Redesigning a four-helix minibinder against a DUF2268 domain-containing protein

The target is a DUF2268 domain-containing protein from Alphaproteobacteria, and the sequence used here may be one domain of it. The binder is a minibinder of 68 residues, built from short helices joined by loops. Both chains are numbered from their first residue.

Target sequence: MNRRTFLSAATALAALSTFPAVAAPAIRTRWNVTGSEGFDAIAFLGPLSGRSLYMDYYADDVAAFAPRLPAAIRADVPKLTDEADGSPFGLLWPSLANLLSVARLDSIDAVIATLANLDGLVRPGIEGDVPEWPWLTANAARLRAVFVAMRAASFSDFRRKRLGMAFDARRTEVANALSRYDVINWQEKLTGRTFDPMINVVLLAFSKPHGAKMRGQTFLQAADYDTATTVRIAAHEMLHPPIPMKGRVATAALAVLAKDPLIPRIVRDHDPQWGYTTLEGMLNEDIAQALDQIISEQLGVARVAADRWTRADDGIHVLAAGLYGLLGDDNWAKTGGDIEAWIDRATASGRLAPASLHATAARVLNRPADRLWPVPAA

Starting binder sequence: MTEREKKAVRKLERVKEKFPETYEVGFLQRVKESQRAAYSEKELKKVLKYLIKKHGSFFELLAHIILK

Folding the sequences together gives this model.
């Protein structure tokens, strides 16, 4: 803008009024890139367990820190780990971090306080059944004793030295790299929903080899995770559920899919380790996958759609490929809108029926419509 | 190895590849349940011994989880 554009009050007012109104939209997504002593204390349970998976990364850290802990505490962490594995709780530190993440975990003090009041600080923030809960409550005192011992052993100073002086620069570097990716804006455009614009990325010293999504809009990762991976996870995970799964629209779509000769067979016959053992679960996931693929493509971080849906998860997401193709046929990346209304229209117009869905998925996957699943062995 | 065992090898190699990117709590517990439902203990011991030799410590953890 030229300094002398202010020659006419009406022209200048129109220019000033128009300039803010037509300015390129500000990036809606805000990325908060931090560290967390609390999450790192939880993550350090992995190395303290002595398991080779963690010791491959952290043997020197364990050798430096573990001698500061009472012998009884050192002995109990492997026992807690084994007992968790044998229970619905599962992997000790990722499960503990996920459950406690409904509370603020900025410090080891916060972890200790949260474990002392699980019913007040954790349980109310979790809807539905929590199969992990009985094991957690039965062992909360043992876990709390570990963190009290870690605090007394100066875990805070140990972690600070391990992160080193470059950590603040790394947080800034990650924040700068993420700053141009407007994930939330695309999620809002493609769903018609309103999202919290803040995504929290927590960089940890001791999290390898896990990636870990926490409750809410928070991810735990090693500081060296690449930007494209972070953006793709954020694009996917914030979408669940993409539509009300017990509502009229989802119910009608599921009725159509229930009659499909392929999609229910995938649900029934795929290796249950992938976890999409109901048609409702598959629809929930595959709407989110179709949308996250569009978002990733618009943001320049996408995997190739045919490769993704051929190689990942035994290729079970044929429905995602079909939905992605139908959304592409409607130019959804450009138009956007209410994704539930789109599903309603696609159902009502017969586009989710087998002939249409399979032909569309075949085009996306570059495979014959009668050979969509199982994927042929390489 | 049998054809069933070769299939198990390929599936578990894909578990290793997915593991660093999976953000779902309980992923390895579901792998355990799936594999124990699909394969005998004898088959799993053979498959996991092979995978430990080929790939190392991830499969030491997975063997502890699956065979425990």
């Amino acid at each position: 803008m030229n300094r002398r554009t202010f020659l006419s009050a009406a022209t200048a007012l129109a220019a000033l009024s128009t300039f803010p109104a037509v300015a390129a939209p500000a990036i809606r997504t805000r990325w908060n890139v931090t560290g967390s002593e609390g999450f790192d204390a939880i993550a350090f349970l992995g190395p303290l367990s002595g398991r080779s998976l963690y010791m491959d990364y952290y043997a020197d850290d364990v050798a430096a820190f573990a001698p500061r802990l009472p012998a009884a505490i050192r002995a109990d962490v492997p026992k807690l780990t084994d007992e968790a594995d044998g229970s619905p709780f599962g992997l000790l530190w990722p499960s503990l971090a996920n459950l406690l993440s409904v509370a603020r975990l900025d410090s080891i003090d916060a972890v200790i306080a949260t474990l002392a009041n699980l019913d007040g600080l954790v349980r109310p923030g979790i809807e539905g059944d929590v199969p992990e809960w009985p094991w957690l409550t039965a062992n909360a005192a043992r876990l709390r004793a570990v963190f009290v011992a870690m605090r007394a052993a100066s875990f805070s100073d140990f972690r600070r030295k391990r992160l080193g002086m470059a950590f603040d620069a790394r947080r800034t570097e990650v924040a700068n790299a993420l700053s141009r990716y407007d994930v939330i804006n695309w999620q809002e455009k493609l769903t018609g929903r309103t999202f919290d614009p803040m995504i929290n990325v927590v960089l940890l010293a001791f999290s390898k080899p896990h990636g870990a999504k926490m409750r809410g809009q928070t991810f735990l990762q090693a500081a060296d995770y690449d930007t494209a991976t972070t953006v793709r996870i954020a694009a996917h995970e914030m979408l669940h559920p993409p539509i009300p799964m017990k509502g009229r629209v989802a119910t009608a779509a599921l009725a159509v899919l229930a009659k499909d000769p392929l999609i229910p067979r995938i649900v029934r016959d795929h290796d249950p380790q992938w976890g999409y053992t109901t048609l409702e679960g598959m629809l929930n996931e595959d709407i989110a996958q179709a949308l996250d693929q569009i978002i990733s493509e618009q943001l320049g971080v996408a995997r190739v759609a045919a490769d993704r849906w051929t190689r990942a998860d035994d290729g079970i997401h044929v429905l995602a490929a079909g939905l992605y193709g139908l959304l592409g046929d409607d130019n959804w990346a450009k138009t956007g809108g209410d994704i539930e209304a789109w599903i309603d229209r696609a159902t009502a117009s017969g586009r989710l029926a087998p002939a249409s869905l399979h032909a569309t998925a075949a085009r996306v996957l570059n495979r014959p419509a009668d050979r969509l699943w199982p994927v042929p062995a390489a | 190895m049998t054809e069933r065992e070769k299939k198990a090898v390929r599936k578990l190699e894909r578990v290793k590849e997915k593991f660093p990117e999976t953000y779902e709590v309980g992923f390895l517990q579901r792998v355990k349940e799936s594999q124990r439902a699909a394969y005998s203990e004898k088959e799993l011991k053979k498959v996991l011994k092979y995978l430990i030799k080929k790939h190392g410590s991830f499969f030491e953890l997975l063997a502890h989880i699956i065979l425990k």

At the outset, the model cannot say with any confidence how this binder sits on the target. We can describe where a residue lies in the binder, but not yet what it touches. Each trial below mutates the best design so far, and is compared with it. Nothing here has been tested in the laboratory: the structures and the effects on binding are all computed.

Trial 1 combines V25Q, in the loop after helix 1, with Q29S, in helix 2. The first swaps a greasy side chain for a polar one; the second shortens a polar one. What V25 and Q29 touch is unknown, since the starting design has no reliable placement. The pair is predicted to be deleterious, and the starting design stays the best so far. The variant has no dependable placement either, so the contacts cannot explain the result.

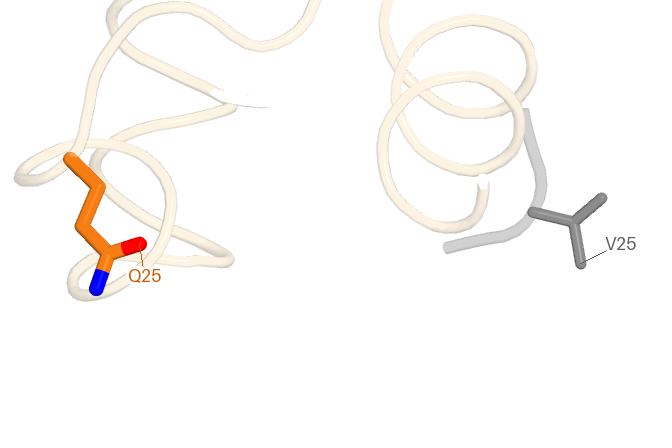
Close-up of V25Q, with the old side chain gray and the new one orange, the old binder being laid onto the new pose; target residues would be blue, but none is close enough to be drawn. Each close-up shows one of several predicted models, with close polar atoms joined by dashes; the text goes by what most predictions agree on, which may be fewer bonds.

Trial 2 makes K11I in helix 1 and K32A in helix 2, removing two positive charges. Again, the contacts of the old lysines are not known. Predicted binding is weaker, and the mutations are not carried forward. The loss of positive charge may matter, but no contact is available to support that.

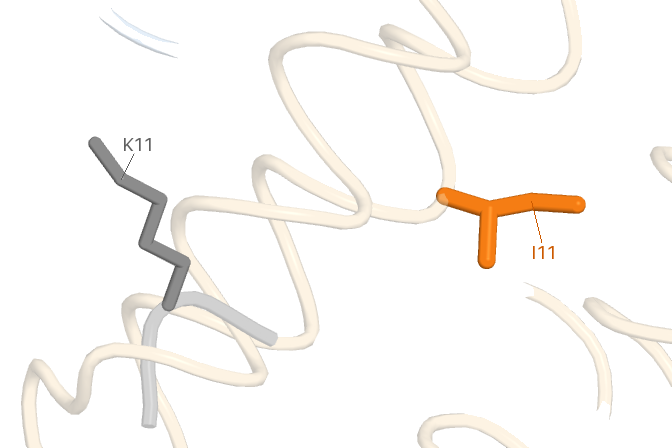
Close-up of K11I, with the old binder laid onto the new pose and no target residue close enough to be drawn.

Trial 3 pairs F27Y, near the start of helix 2, with E60K in helix 4. The first adds a hydroxyl to an aromatic ring, and the second turns a negative charge into a positive one. Neither old residue has a known partner. The model ranks the double mutant below the best design so far, so both mutations are dropped. Its position on the target remains uncertain, and the cause cannot be read from the contacts.

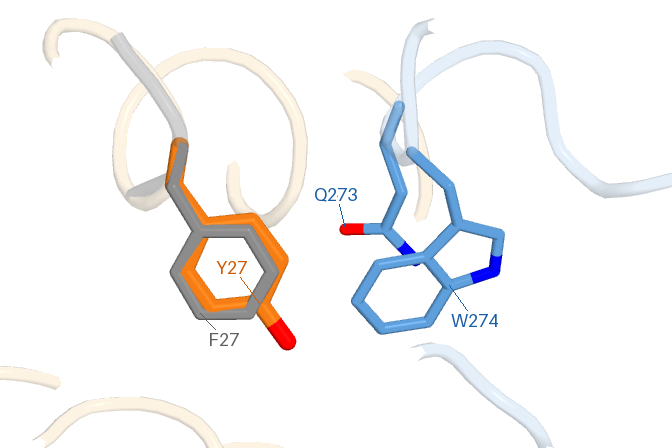
Close-up of F27Y, with the old binder laid onto the new pose, near target residues Q273 and W274.

Trial 4 puts leucine at two places: F19L in helix 1 and R30L in helix 2. One mutation gives up an aromatic ring, the other a positive charge, and the partners of F19 and R30 are still unknown. Together they are predicted to be deleterious, and the starting design remains the one to beat. With no trustworthy pose, we cannot tell which mutation does the harm.

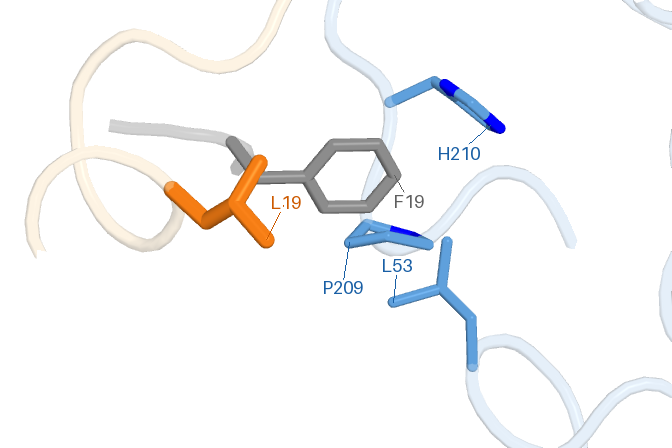
Close-up of F19L near target residues L53, P209 and H210.

Trial 5 carries three mutations: V25M in the loop, V31D in helix 2 and L61F in helix 4. Two exchange one hydrophobic side chain for another, while V31D places a negative charge where a greasy residue was. The old contacts are undefined. This triple mutant, too, is predicted to bind less well, and it is set aside. V31D is the harshest change in chemistry, but nothing isolates its effect.

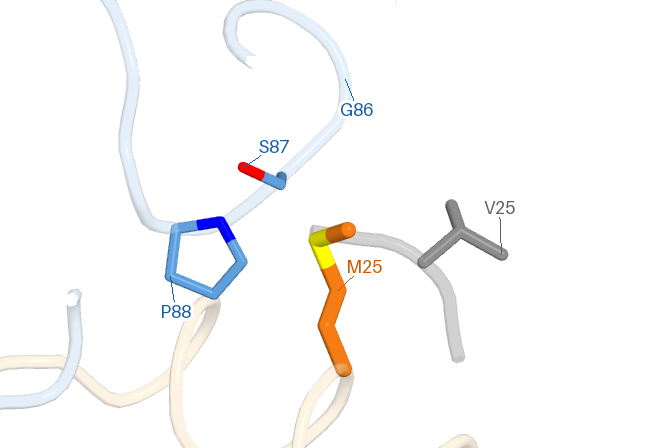
Close-up of V25M, with the old binder laid onto the new pose, near target residues G86, S87 and P88.

Trial 6 returns to the positions of the first trial with V25T and Q29H. Threonine is close to valine in size but more polar; histidine brings a ring in place of glutamine's amide. As before, there are no reliable contacts for V25 or Q29. The outcome is weaker predicted binding, and the best design so far is unchanged. The pose is still unsettled, so the reason stays open.

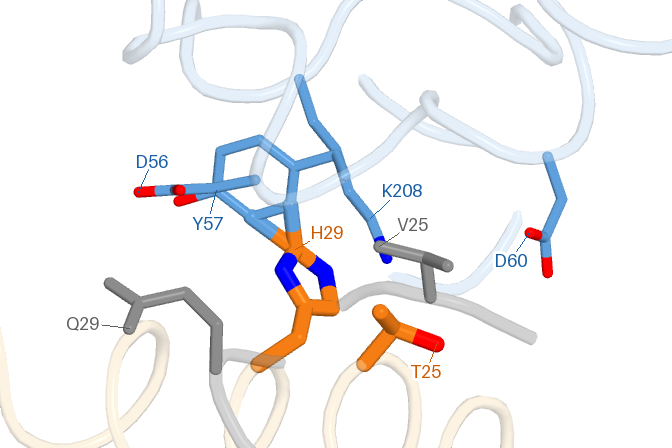
Close-up of V25T and Q29H, with the old binder laid onto the new pose, near target residues D56, Y57, D60 and K208.

Trial 7 makes K11R in helix 1 and S57Q in helix 4. K11R keeps the positive charge; S57Q keeps a polar residue but lengthens it. What K11 and S57 touched beforehand is not known. The pair is predicted to be beneficial, and both mutations are carried forward. The binder now has a confident placement. Its R11 sits against the target's D271 and forms a salt bridge with it, while the backbone of R11 hydrogen-bonds to Q273. Q57 lies against S52 and hydrogen-bonds to D56. Opposite charges at R11 and D271 probably help, although the two mutations are not separated.

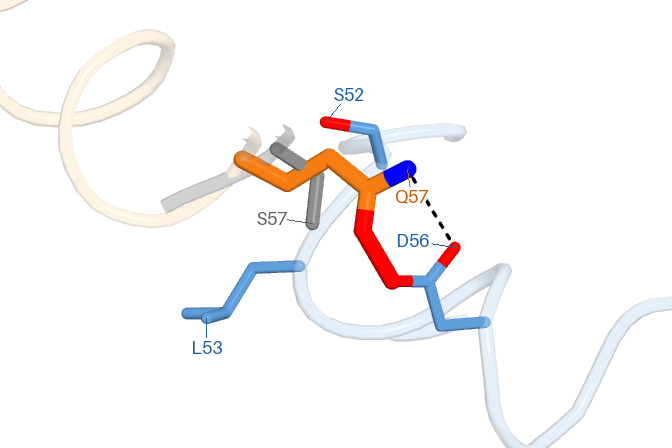
Close-up of S57Q near target residues S52, L53 and D56.

Trial 8 changes three neighboring positions: P20I at the end of helix 1, and T22F and V25I in the loop that follows. Now the old contacts can be described. P20 makes only slight contact with the target's P209, H210 and G211. T22 rests against G211, A212 and K213 and hydrogen-bonds to Y225. V25 lies against S95, N98 and E132. The triple mutant is predicted to be strongly beneficial and becomes the best design so far. F22 gives up the hydrogen bond to Y225 but keeps its three neighbors and adds I233. I20 settles on P209, and I25 keeps the contacts of V25. Elsewhere, R11 gains a salt bridge with D314, E17 gains one with R311, and Y23 reaches H210, while K68 loses its contact with D82. A likely reason is the larger hydrophobic surface, but the trial does not divide the credit among the three.

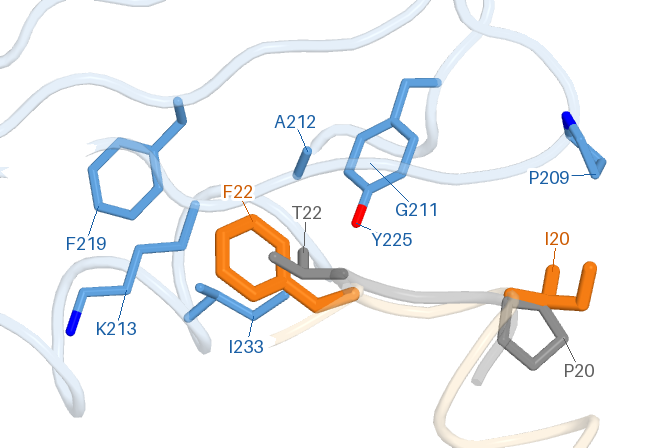
Close-up of T22F and P20I near target residues P209, G211, A212, K213, F219, Y225 and I233.

Trial 9 makes R11K and Q57S, which restore the starting residues at both positions. R11 has salt bridges with the target's D271 and D314, and Q57 touches S52, L53 and D56, with a hydrogen bond to D56. Going back is predicted to be beneficial, and K11 and S57 are carried forward. K11 keeps the salt bridge with D271 but not the one with D314; S57 keeps S52 and the hydrogen bond to D56. Contacts from I25 to S95, and from H64 to D82 and D85, also disappear. A count of contacts would not foresee this gain, and the contacts do not explain it. It does show that a mutation's value can depend on the rest of the design.

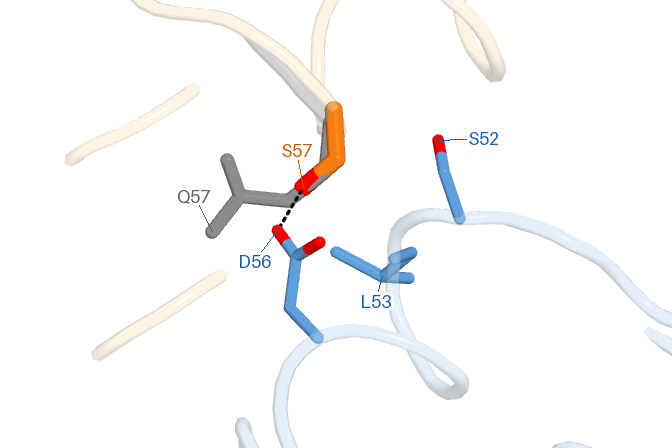
Close-up of Q57S near target residues S52, L53 and D56.

Trial 10 combines F19I and E21M in helix 1. F19 packs against the target's L53, L91 and H210. E21 lies against T229, and its backbone hydrogen-bonds to Y225. The predicted effect is strongly deleterious, so F19 and E21 stay. The confident placement is lost, leaving no new contacts to compare. Isoleucine is hydrophobic but lacks an aromatic ring, which may be part of the problem; E21M could also contribute.

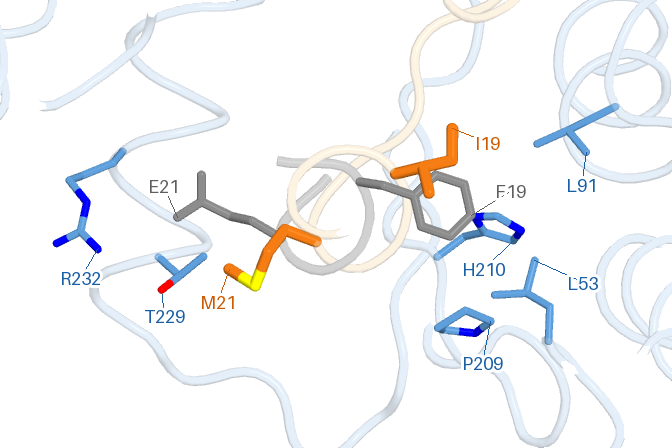
Close-up of F19I and E21M near target residues L53, L91, P209, H210, T229 and R232.

Trial 11 pairs E21P in helix 1 with F22V in the next loop. E21 has the contacts just described. F22 now nestles among the target's G211, A212, K213, F219, I233 and E237. Predicted binding is far weaker, and neither mutation is kept. The model no longer settles on a pose. Valine is much smaller than phenylalanine and probably fills this site less well, though the proline may share the blame.

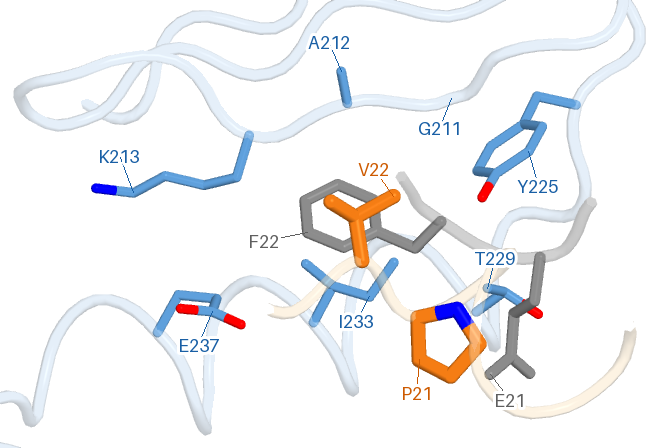
Close-up of F22V and E21P near target residues G211, A212, K213, Y225, T229, I233 and E237.

Trial 12 makes K11L in helix 1 and R30L in helix 2. K11 holds its salt bridge with the target's D271. R30 lies against Q273 and G275, and its side chain hydrogen-bonds to the backbone of Q273. The double mutant falls far below the best design so far in predicted binding, and K11 and R30 remain. Its placement is no longer reliable. Leucine can form neither the salt bridge nor the hydrogen bond, which plausibly accounts for the loss, but the shares of the two positions are unknown.

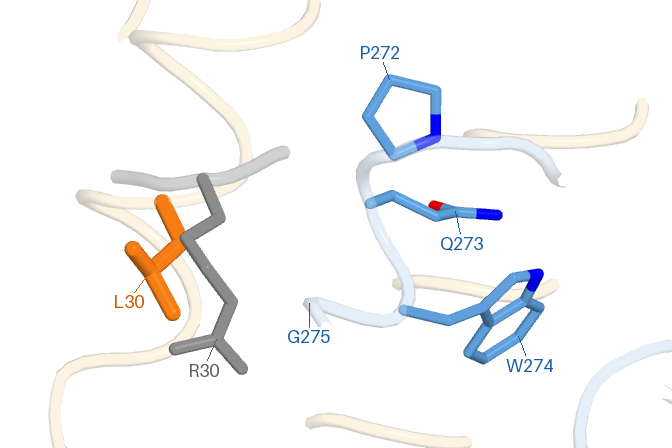
Close-up of R30L near target residues P272, Q273, W274 and G275.

Trial 13 trims one side chain and makes another greasy: I25A in the loop and S34I in helix 2. I25 packs against the target's P94 and N98, while S34 hydrogen-bonds to D271 and touches Q273. The combination is predicted to be strongly deleterious, and the best design so far stands. No confident pose survives. Isoleucine at position 34 cannot replace serine's side-chain hydrogen bond, a probable cost, but the smaller residue at 25 may matter as well.

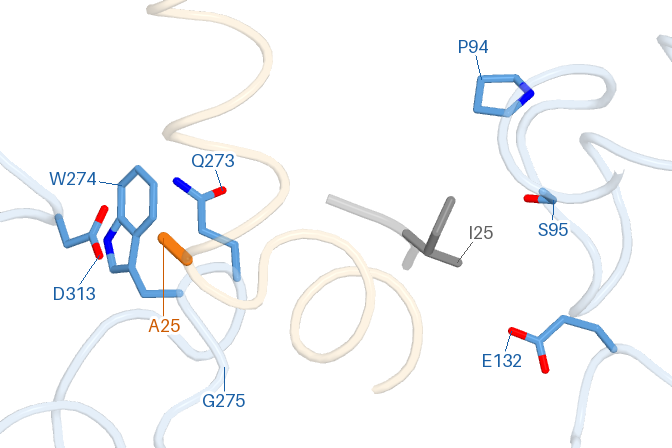
Close-up of I25A, with the variant laid onto the earlier design's pose, near target residues P94, S95, E132, Q273, W274, G275 and D313.

Trial 14 tests I25Q with Q29H. I25 has the contacts given above, and Q29 only grazes the target's D85 and S87. Here again predicted binding drops sharply, and both old residues are retained. The variant has no dependable placement. Since Q29 has so little contact, the polar glutamine at position 25 is the likelier cause, though this remains an inference.

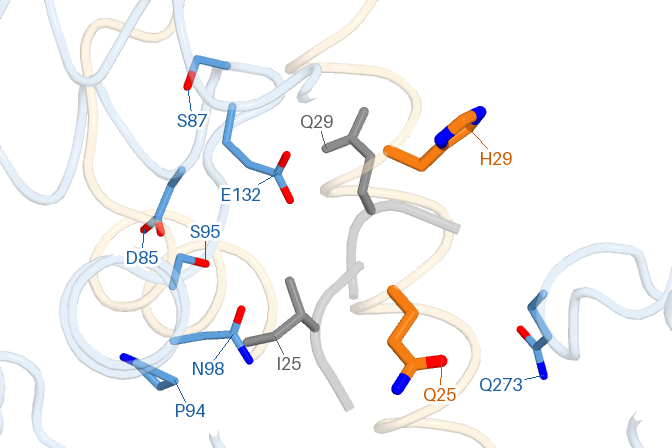
Close-up of I25Q and Q29H, with the variant laid onto the earlier design's pose, near target residues D85, S87, P94, S95, N98, E132 and Q273.

Trial 15 joins F22Y in the loop to E60P in helix 4. F22 still sits among G211, A212, K213, F219, I233 and E237 of the target, and E60 hydrogen-bonds to S52. The result is predicted to be strongly deleterious, and F22 and E60 stay in place. The pose is lost once more. Proline cannot supply the side-chain hydrogen bond of E60, which may contribute; whether tyrosine's added hydroxyl also hurts cannot be separated.

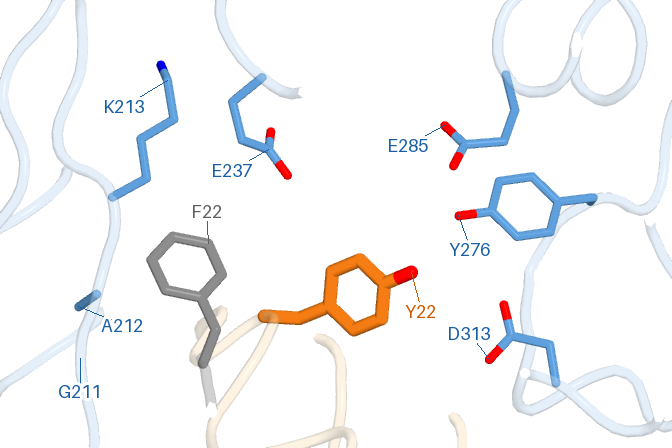
Close-up of F22Y, with the variant laid onto the earlier design's pose, near target residues G211, A212, K213, E237, Y276, E285 and D313.

Trial 16 replaces two phenylalanines, with F22L in the loop and F58A in helix 4. F22 has the same six target neighbors, and F58 packs against L53. Predicted binding is much weaker, and the best design so far is not replaced. No reliable pose remains. Both mutations remove an aromatic ring and reduce hydrophobic bulk, a reasonable explanation that does not say which loss weighs more.

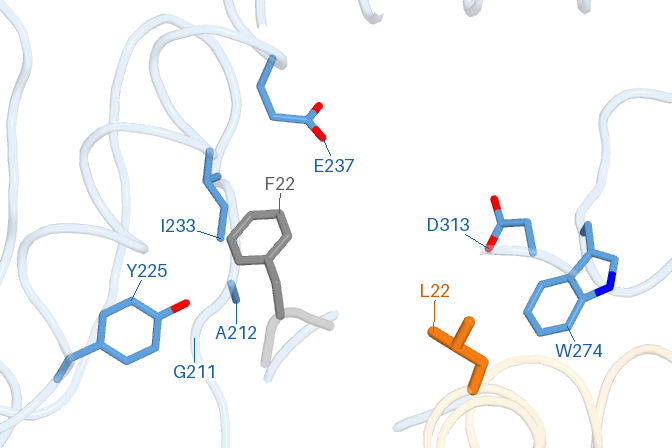
Close-up of F22L, with the variant laid onto the earlier design's pose, near target residues G211, A212, Y225, I233, E237, W274 and D313.

The best design overall is the one from trial 9. It differs from the starting binder only by P20I, T22F and V25I, and its predicted binding is far stronger.

Final binder sequence: MTEREKKAVRKLERVKEKFIEFYEIGFLQRVKESQRAAYSEKELKKVLKYLIKKHGSFFELLAHIILK

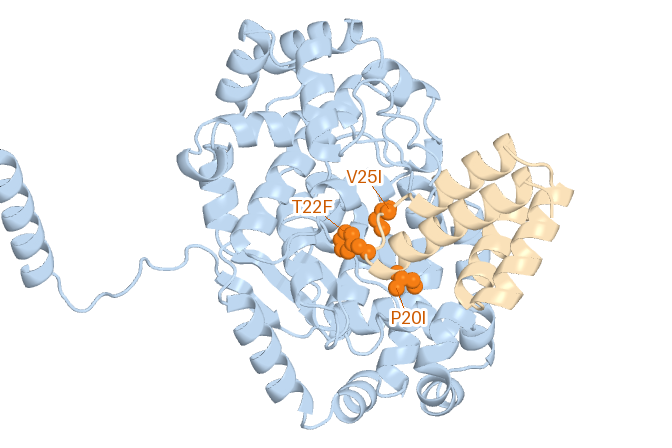
The whole final complex, with the target pale blue, the binder pale orange and the side chains that differ from the start shown as orange spheres.

What does this target want from a binder? The predictions favor a hydrophobic patch where helix 1 runs into the next loop. Phenylalanine is the best-supported choice at position 22: valine, tyrosine and leucine all appear in weaker designs, though always with a second mutation. Phenylalanine is also favored at 19, where leucine and isoleucine do worse in combination. Isoleucine suits 20 and 25 in the final design. At 25, the trials containing glutamine, threonine, methionine or alanine all lose ground, but none tests that position alone.

Around this patch, the predictions favor polar and charged partners. Position 11 wants a positive charge facing D271: lysine and arginine both occur in improved designs, while isoleucine and leucine occur in weaker ones. E17 and K18 form salt bridges with the target's R311 and D313, although neither is varied here. Arginine at 30 and serine at 34 offer hydrogen bonds to Q273 and D271, and their hydrophobic replacements fare badly in combination. In helix 4, a small polar serine at 57 and glutamate at 60 serve S52 and D56, with F58 and L61 adding hydrophobic contact nearby. The predictions advise against shrinking the central aromatics, or putting greasy residues where the target offers charged or hydrogen-bonding partners.